Side-chain swaps in a minibinder against RlpA

The target was the probable endolytic peptidoglycan transglycosylase RlpA from Actinomycetota.

Target sequence: MGLPPGFASTGVTFEGVASWYGPGFEGNLTANGEIFDPSKFTAASKELPFGTWLYVEFQGRGVIVRINDRGPYADGRVIDLSQAAAEAIGMSGVGWVTIEILVKT

Starting minibinder sequence: SLERKLKVLEDLSEIFATVFRMAKKPKAGESPKLRITPVGASPDGSESESIEVDASSKISDEELRRRIQRIKRLTAQRIFKLIDEEEQ

Predicted starting complex, target first:
Amino acid sequence: MGLPPGFASTGVTFEGVASWYGPGFEGNLTANGEIFDPSKFTAASKELPFGTWLYVEFQGRGVIVRINDRGPYADGRVIDLSQAAAEAIGMSGVGWVTIEILVKT
Amino acid sequence: SLERKLKVLEDLSEIFATVFRMAKKPKAGESPKLRITPVGASPDGSESESIEVDASSKISDEELRRRIQRIKRLTAQRIFKLIDEEEQ
């Protein structure tokens, strides 16, 4: 699998249930202080450092997102994707994803 | 450049510290299943240093830390070579 220029794999992967958010959050501040823009490829994670890049794959389609927010906290979900990221991989509602942690080179 | 490499090391250190915490103490209930594979490792596992960790894992904290540190070093080395090649 070829990554876009400027990214390298850390070799760390994990999987779990993802959901997404966007409507009602436009213009709010994310946990790292950015203005949330549901059209950008970003995501929320409970533990991953802000600025971490992830390759998120759902049913054979993938997207690269950057962590800029915290959560989800309420259940066993591993990540919440921005609306644009979920649309890019065809995920409506919740889905089982695989996630590969990247670094920017 | 040295600056790019230092930034990569800083990012890798923060990422792998988080990975250790995620792997060390899975909460009761749903935990992510982690797989940690050295960059460039053969898919056939002939030099398998891959670690797969979930709630049933029996790996000790010390052995987990040692394996994660080794994988972090190998990952850094490979990324440094990519940076060197790009800057040629």

All structures and binding effects described here were computed by a model, and none was measured.

The first variant carried T37S, and predicted binding was unchanged. Binder position 37, in the first strand, made a backbone hydrogen bond with target G11 as either threonine or serine. A bond between backbones does not use the side chain, which may be why the lost methyl group mattered little. The starting sequence remained the working design.

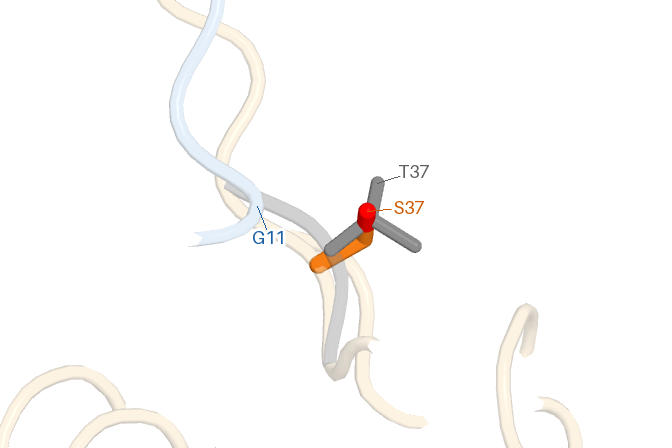
Binder swap T37S near target G11, with the old side chain in gray, the new one in orange and the target in blue. Dashes in these pictures mark polar contacts in a single prediction; the text counts only contacts that most of the models share.

Pairing T37N with I79V also left computed binding about level. N37 kept the bond to target G11 and added one to target T13, while the shorter V79, in the second helix, touched target T105 instead of A8. Binder R78 gained a hydrogen bond to the backbone of target S9, but binder I36 and T75 stopped packing against target V12 and T10, respectively. Gains and losses may have cancelled.

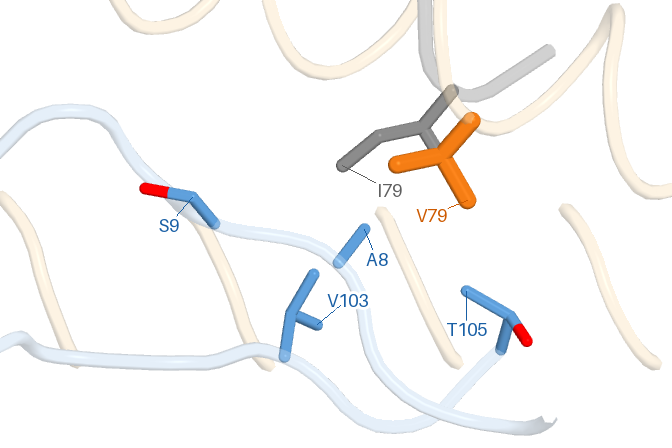
Binder swap I79V with target A8, S9, V103 and T105.

With P32A and R65F, predicted affinity held steady. The binder's loop proline had rested against target V78, whereas alanine only grazed V78 and E15, and neighboring binder S31 picked up target W96. Position 65, in the second helix, had no lasting contact before or after.

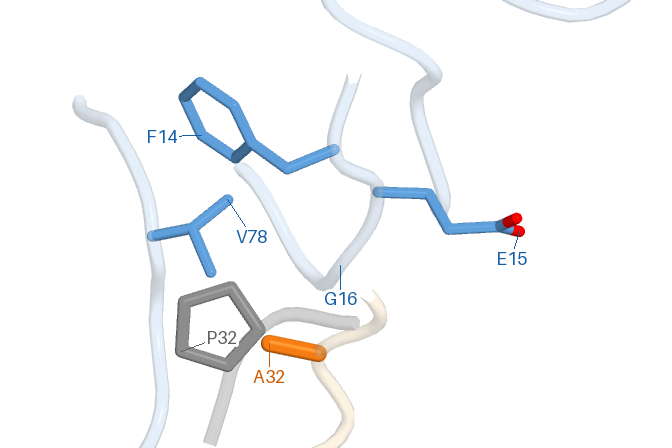
Binder swap P32A with target F14, E15, G16 and V78.

The swaps I51V and E86Q made no appreciable difference to predicted binding. Neither site, in the binder's second strand and second helix respectively, engaged the target in either form. Binder M22 came against target E47, without evident benefit.

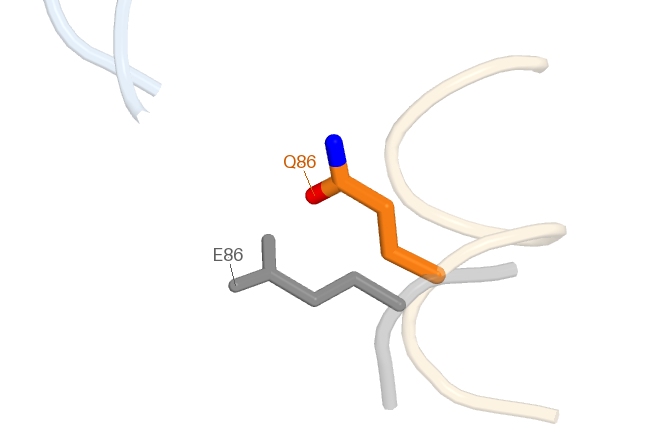
Binder swap E86Q, with no target residue near enough to draw.

P32A returned alongside V39T, and computed binding stayed where it was. Alanine again loosened the contact with target V78, and the more polar threonine in the first strand gave up valine's packing against target T10. A new hydrogen bond from binder R78 to the backbone of target S9 may have compensated.

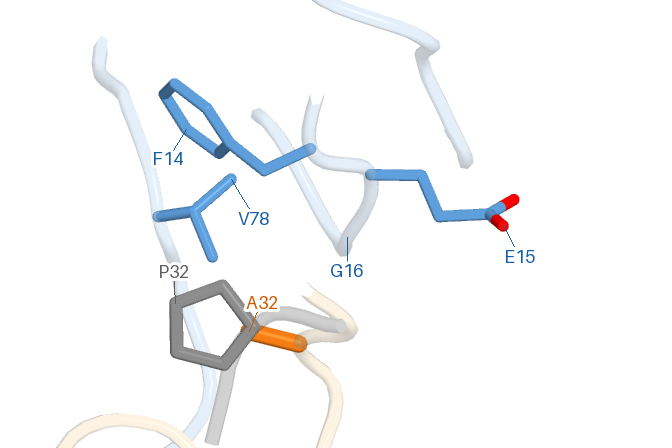
Binder swap P32A, shown beside target F14, E15, G16 and V78.

A variant with R35L and T37S was about as likely to bind as the working design, by the model. Both strand positions kept their backbone hydrogen bonds, 35 with target T13 and 37 with target G11. Even trading a charged side chain for a hydrophobic one preserved the pairing, suggesting that the main chain did the work at these sites.

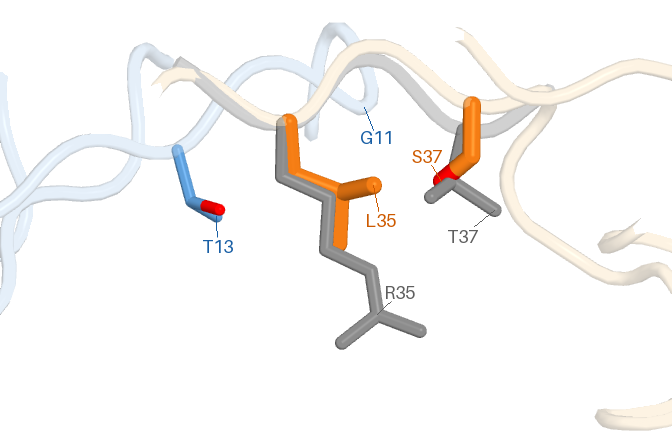
Binder swaps R35L and T37S with target G11 and T13.

The loop swaps E30R and K33V left predicted affinity essentially unchanged. Binder E30 had only brushed target G76, while arginine lay against target W96. Position 33 went from glancing contacts with target T13, F14 and E15 to a backbone hydrogen bond with E15. Binder R35 also formed a salt bridge with that glutamate, and binder K25 reached target E47. Added contacts alone were thus no guarantee of a predicted gain.

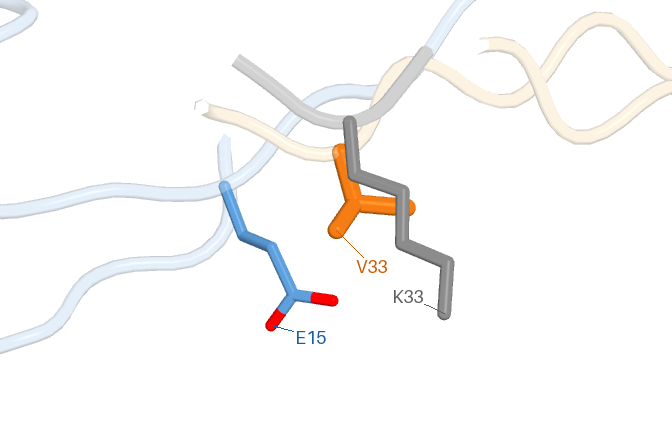
Binder swap K33V with target E15.

V8D, in the first helix, reduced predicted binding. Valine had lightly touched target K104 and T105, and aspartate stayed near the lysine without forming a salt bridge. Binder K27, E30 and I79 gained contacts with target E47, K46 and V103, respectively, but binder I36 and T75 lost their packing against target V12 and T10. Aspartate is a poor helix former and is costly to strip of water, so it may have unsettled the fit. The working design was still the starting sequence.

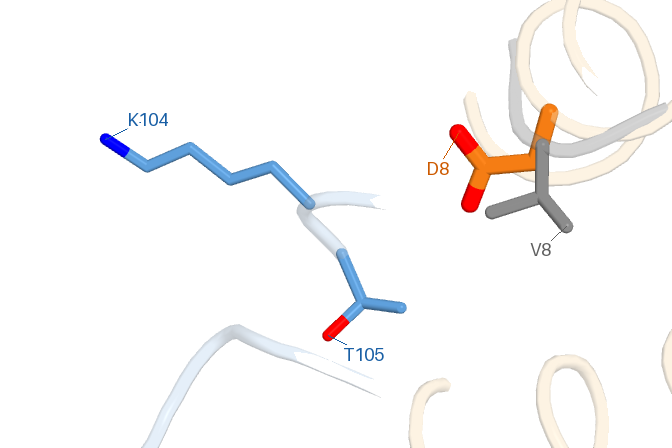
Binder swap V8D with target K104 and T105.

After F16Y, computed binding was much the same. This first-helix phenylalanine had covered target T10 and V12. Tyrosine kept the V12 contact and hydrogen-bonded to the backbone of T10, while binder T75 lost its own bond to that backbone and binder M22 met target E47. The new bond seems to have simply replaced an existing one.

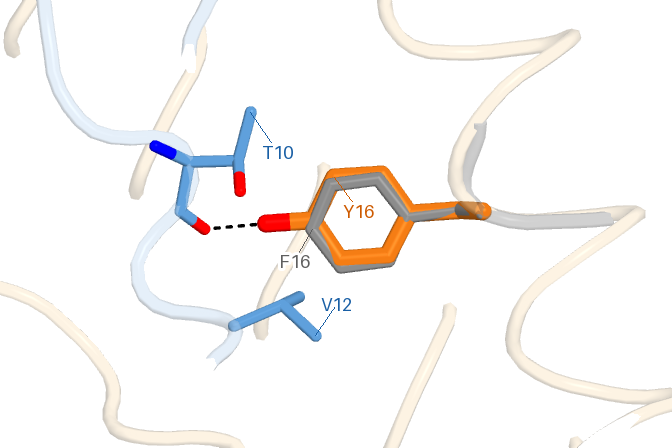
Binder swap F16Y with target T10 and V12.

With L34M and F80L together, predicted affinity increased. Binder loop position 34 lay against target F14 as both leucine and methionine, and position 80, in the second helix, had no persistent target contact either way. Binder M22 gained packing against target E47, and binder T75 lost its bond to the backbone of target T10. Flexible methionine may have fitted the aromatic ring better, or L80 may have adjusted the binder's own packing, but neither swap was tested alone. Both entered the working design.

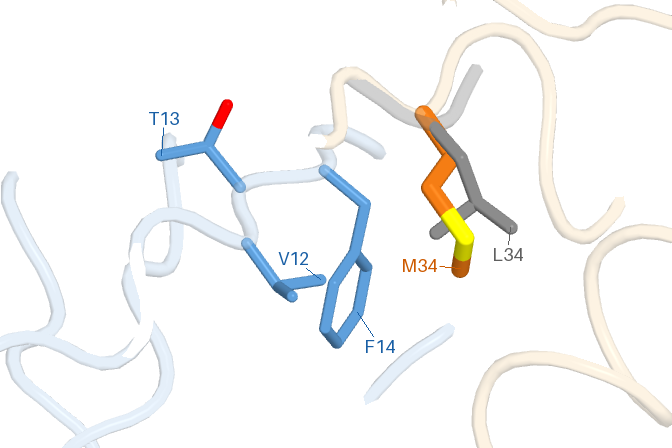
Binder swap L34M with target V12, T13 and F14.

On this new background, Q77E did not shift predicted binding. Neither glutamine nor glutamate at this second-helix site held a contact with the target, so the added negative charge probably had little to act on.

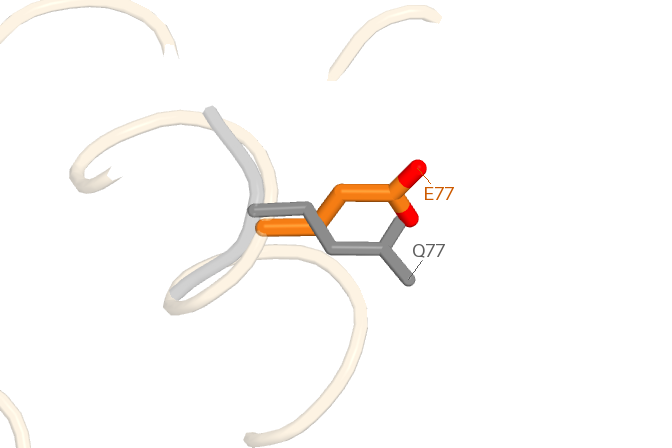
Binder swap Q77E, with no target residue within drawing range.

Shortening a loop side chain with E30D left computed binding level. Glutamate had skimmed target D75 and G76, and aspartate settled more closely against G76. The charge was conserved, and this small contact apparently added too little to matter.

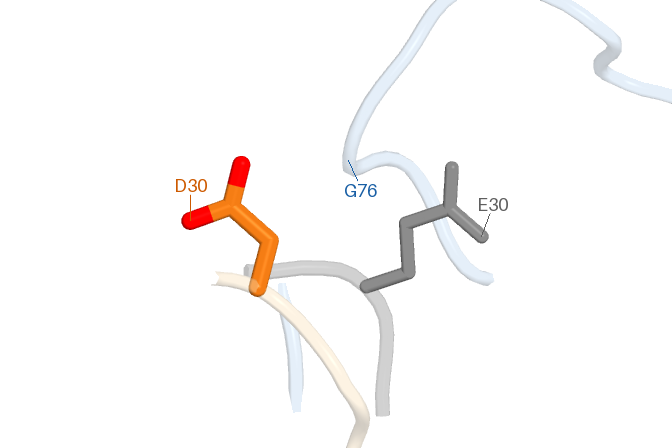
Binder swap E30D near target G76, with the old binder laid onto the new pose.

The variant carrying E14D and I83E was predicted to bind more weakly. Binder position 14, in the first helix, still leaned on target P49, while position 83, in the second, went from no regular contact to a faint one with target T105. These contacts did not explain the decline. Aspartate's low helix propensity or the charge replacing a hydrophobic isoleucine could have contributed.

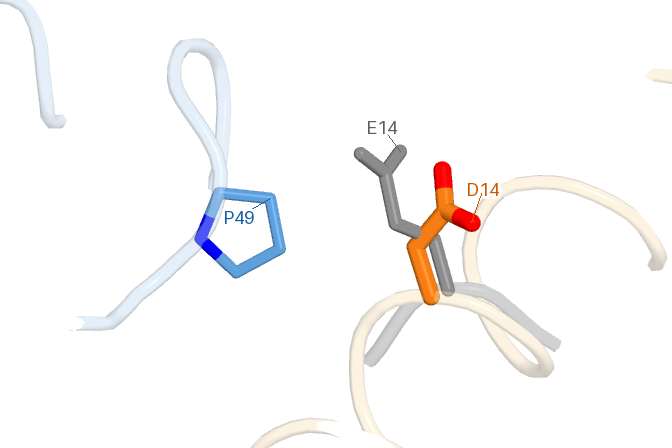
Binder swap E14D with target P49.

Combining T37N with I83Y sent computed binding sharply down. Binder N37 preserved the backbone bond to target G11, and Y83 pressed against target T105, which isoleucine had not steadily reached. No lost contact accounted for so large a drop. Because T37N had been tolerated earlier, the bulky tyrosine was the likelier cause, although that earlier variant had a different background and partner swap.

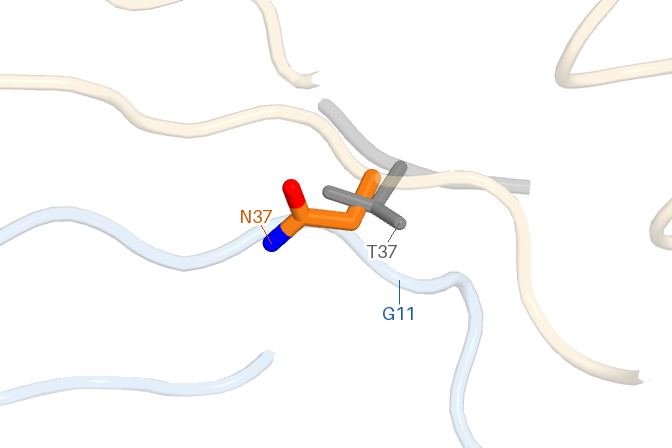
Binder swap T37N with target G11.

For K25R with I83V, predicted binding was unchanged. In the binder's loop, arginine formed a salt bridge with target E47 where lysine had made no stable contact. Binder V83 met target T105, and binder P32 and I79 gained target V78 and V103, respectively. Position 83 thus seemed to accept a small hydrophobic residue more readily than a charged or aromatic one, though it was never changed alone. The working design still carried only L34M and F80L.

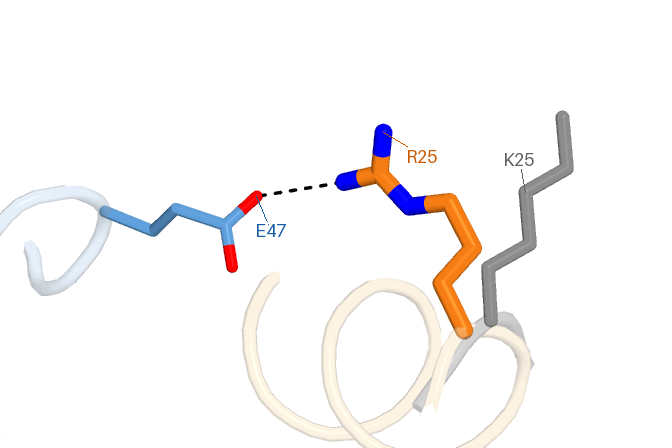
Binder swap K25R with target E47.

The single swap P38L, in the first strand, improved predicted binding. Proline had made no sustained contact, whereas leucine sat against target V12, taking over from binder I36. The strand pairing also slid by two residues: the backbone of binder R35 now bonded with target E15 instead of T13, binder T37 with target T13 instead of G11, and binder V39 with target G11. Binder L12 gained target T10, and binder M34 gained target V78.

Proline lacks a backbone amide hydrogen and fits poorly in a regular strand, so replacing it plausibly allowed the new alignment while supplying a hydrophobic partner for target V12. P38L joined the working design.

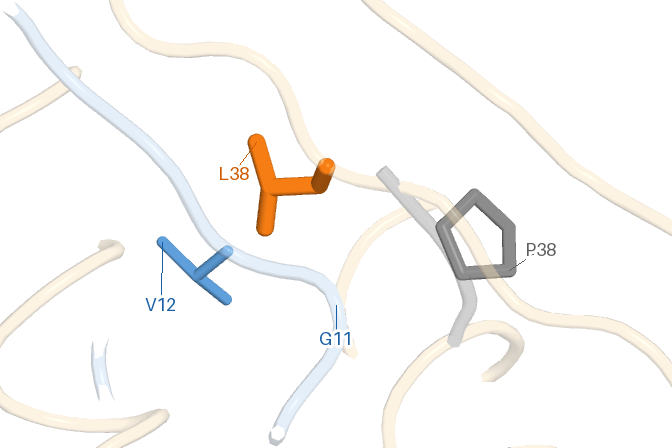
Binder swap P38L near target G11 and V12, with the old binder laid onto the new pose.

When V19F and M34R were introduced, predicted affinity decreased. In the first helix, phenylalanine extended valine's contact with target V12 to target F14, L48 and I101. Binder R34 formed a salt bridge with target E47 and kept target V78, but left target F14. Binder M22 also lost F14, and binder F16 lost target T10. The larger ring may have crowded its neighbors, or arginine may have been a poor substitute on a hydrophobic patch. Neither swap was kept.

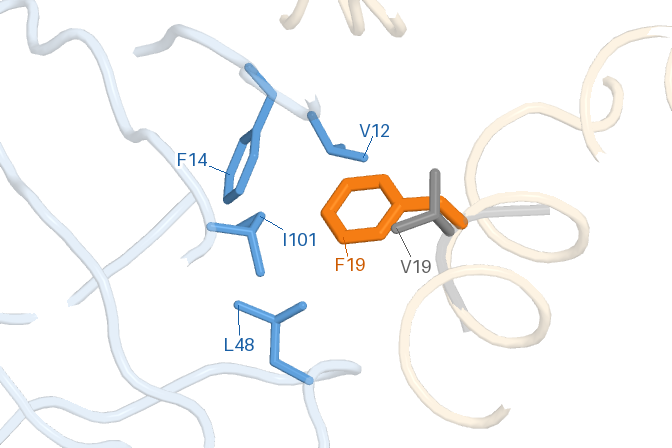
Binder swap V19F with target V12, F14, L48 and I101.

E14I with T37A produced no clear change in computed binding. Binder I14 rested on target P49 as glutamate had, and binder A37 retained the backbone bond with target T13. Neither contact appeared to need the original polar group.

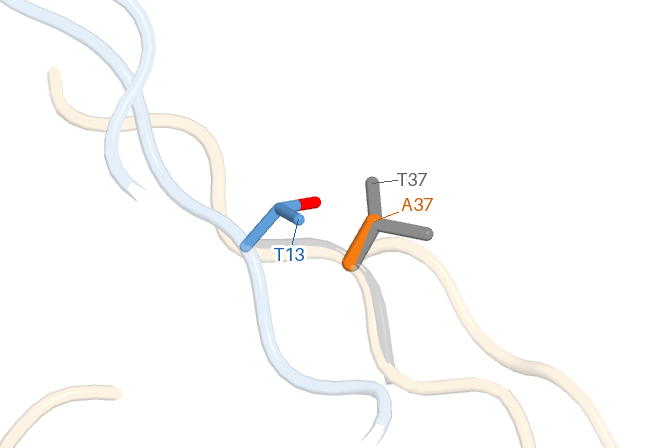
Binder swap T37A with target T13.

Trimming the strand leucine with L38V left predicted affinity about the same. Valine only grazed target G11 and V12, and binder R35 lost its backbone bond with target E15. That this was tolerated hinted that P38L had helped more by removing proline than by adding leucine's particular contact. The working design kept L38.

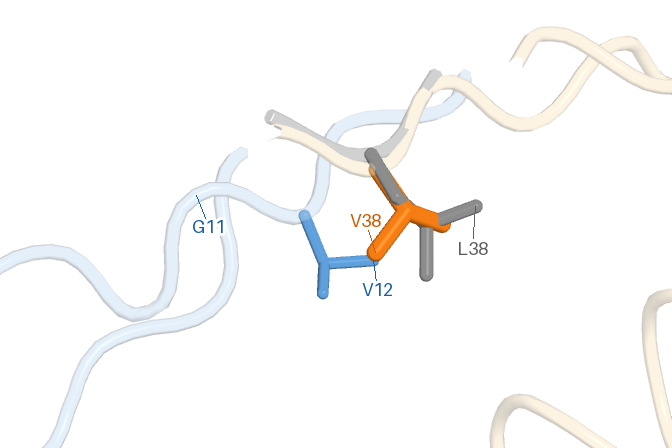
Binder swap L38V with target G11 and V12.

The best design overall carried L34M, P38L and F80L. It was predicted to bind far more tightly than the starting minibinder, and the model was confident in its interface.

Final sequence: SLERKLKVLEDLSEIFATVFRMAKKPKAGESPKMRITLVGASPDGSESESIEVDASSKISDEELRRRIQRIKRLTAQRILKLIDEEEQ

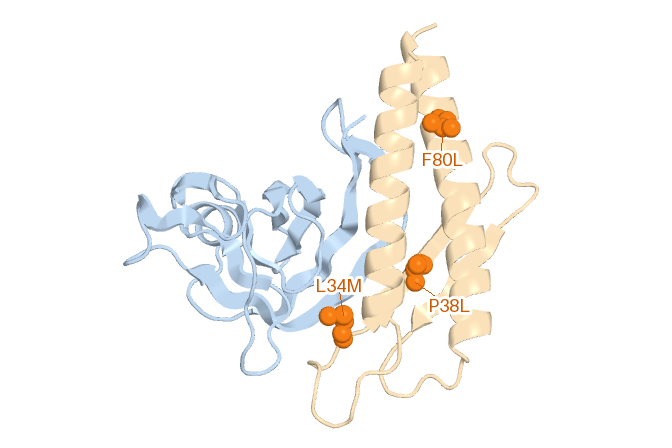
The whole final complex, with the target in pale blue, the binder in pale orange and the side chains changed by L34M, P38L and F80L as orange spheres.

Taken together, the predictions favored a binder strand paired with the target's backbone, with binder positions 35, 37 and 39 bonded to target E15, T13 and G11. Position 37 accepted serine or alanine, and binder R35 added a salt bridge to target E15. Between these sites, hydrophobic binder I36 and L38 covered target F14 and V12. Position 38 did better with an aliphatic residue, leucine or valine, than with proline.

Beside the strand, the favored design laid a largely nonpolar helix face on the target. Binder V8 met target T105, binder L12 and I15 covered target V103 and I101, and binder F16 and V19 lay over the patch formed by target T10 and V12. Binder E14, T18 and M22 lined the target loop from E47 to P49. In the binder's loop, P32 and a flexible, hydrophobic M34 shared target V78, with M34 also on target F14. From the second helix, binder T75 and R78 hydrogen-bonded to the backbone of target T10 and S9, and binder I79 rested on target A8.

The predictions argued against proline in the middle of the pairing strand and aspartate at binder position 8. Less certainly, because the swaps came in pairs, they disfavored glutamate or tyrosine at 83, aspartate at 14, and phenylalanine at 19 combined with arginine at 34. Variants that added salt bridges from the binder's loop brought no predicted gain, so the model's preference appeared to lie with well-aligned strand pairing and closely fitted hydrophobic side chains.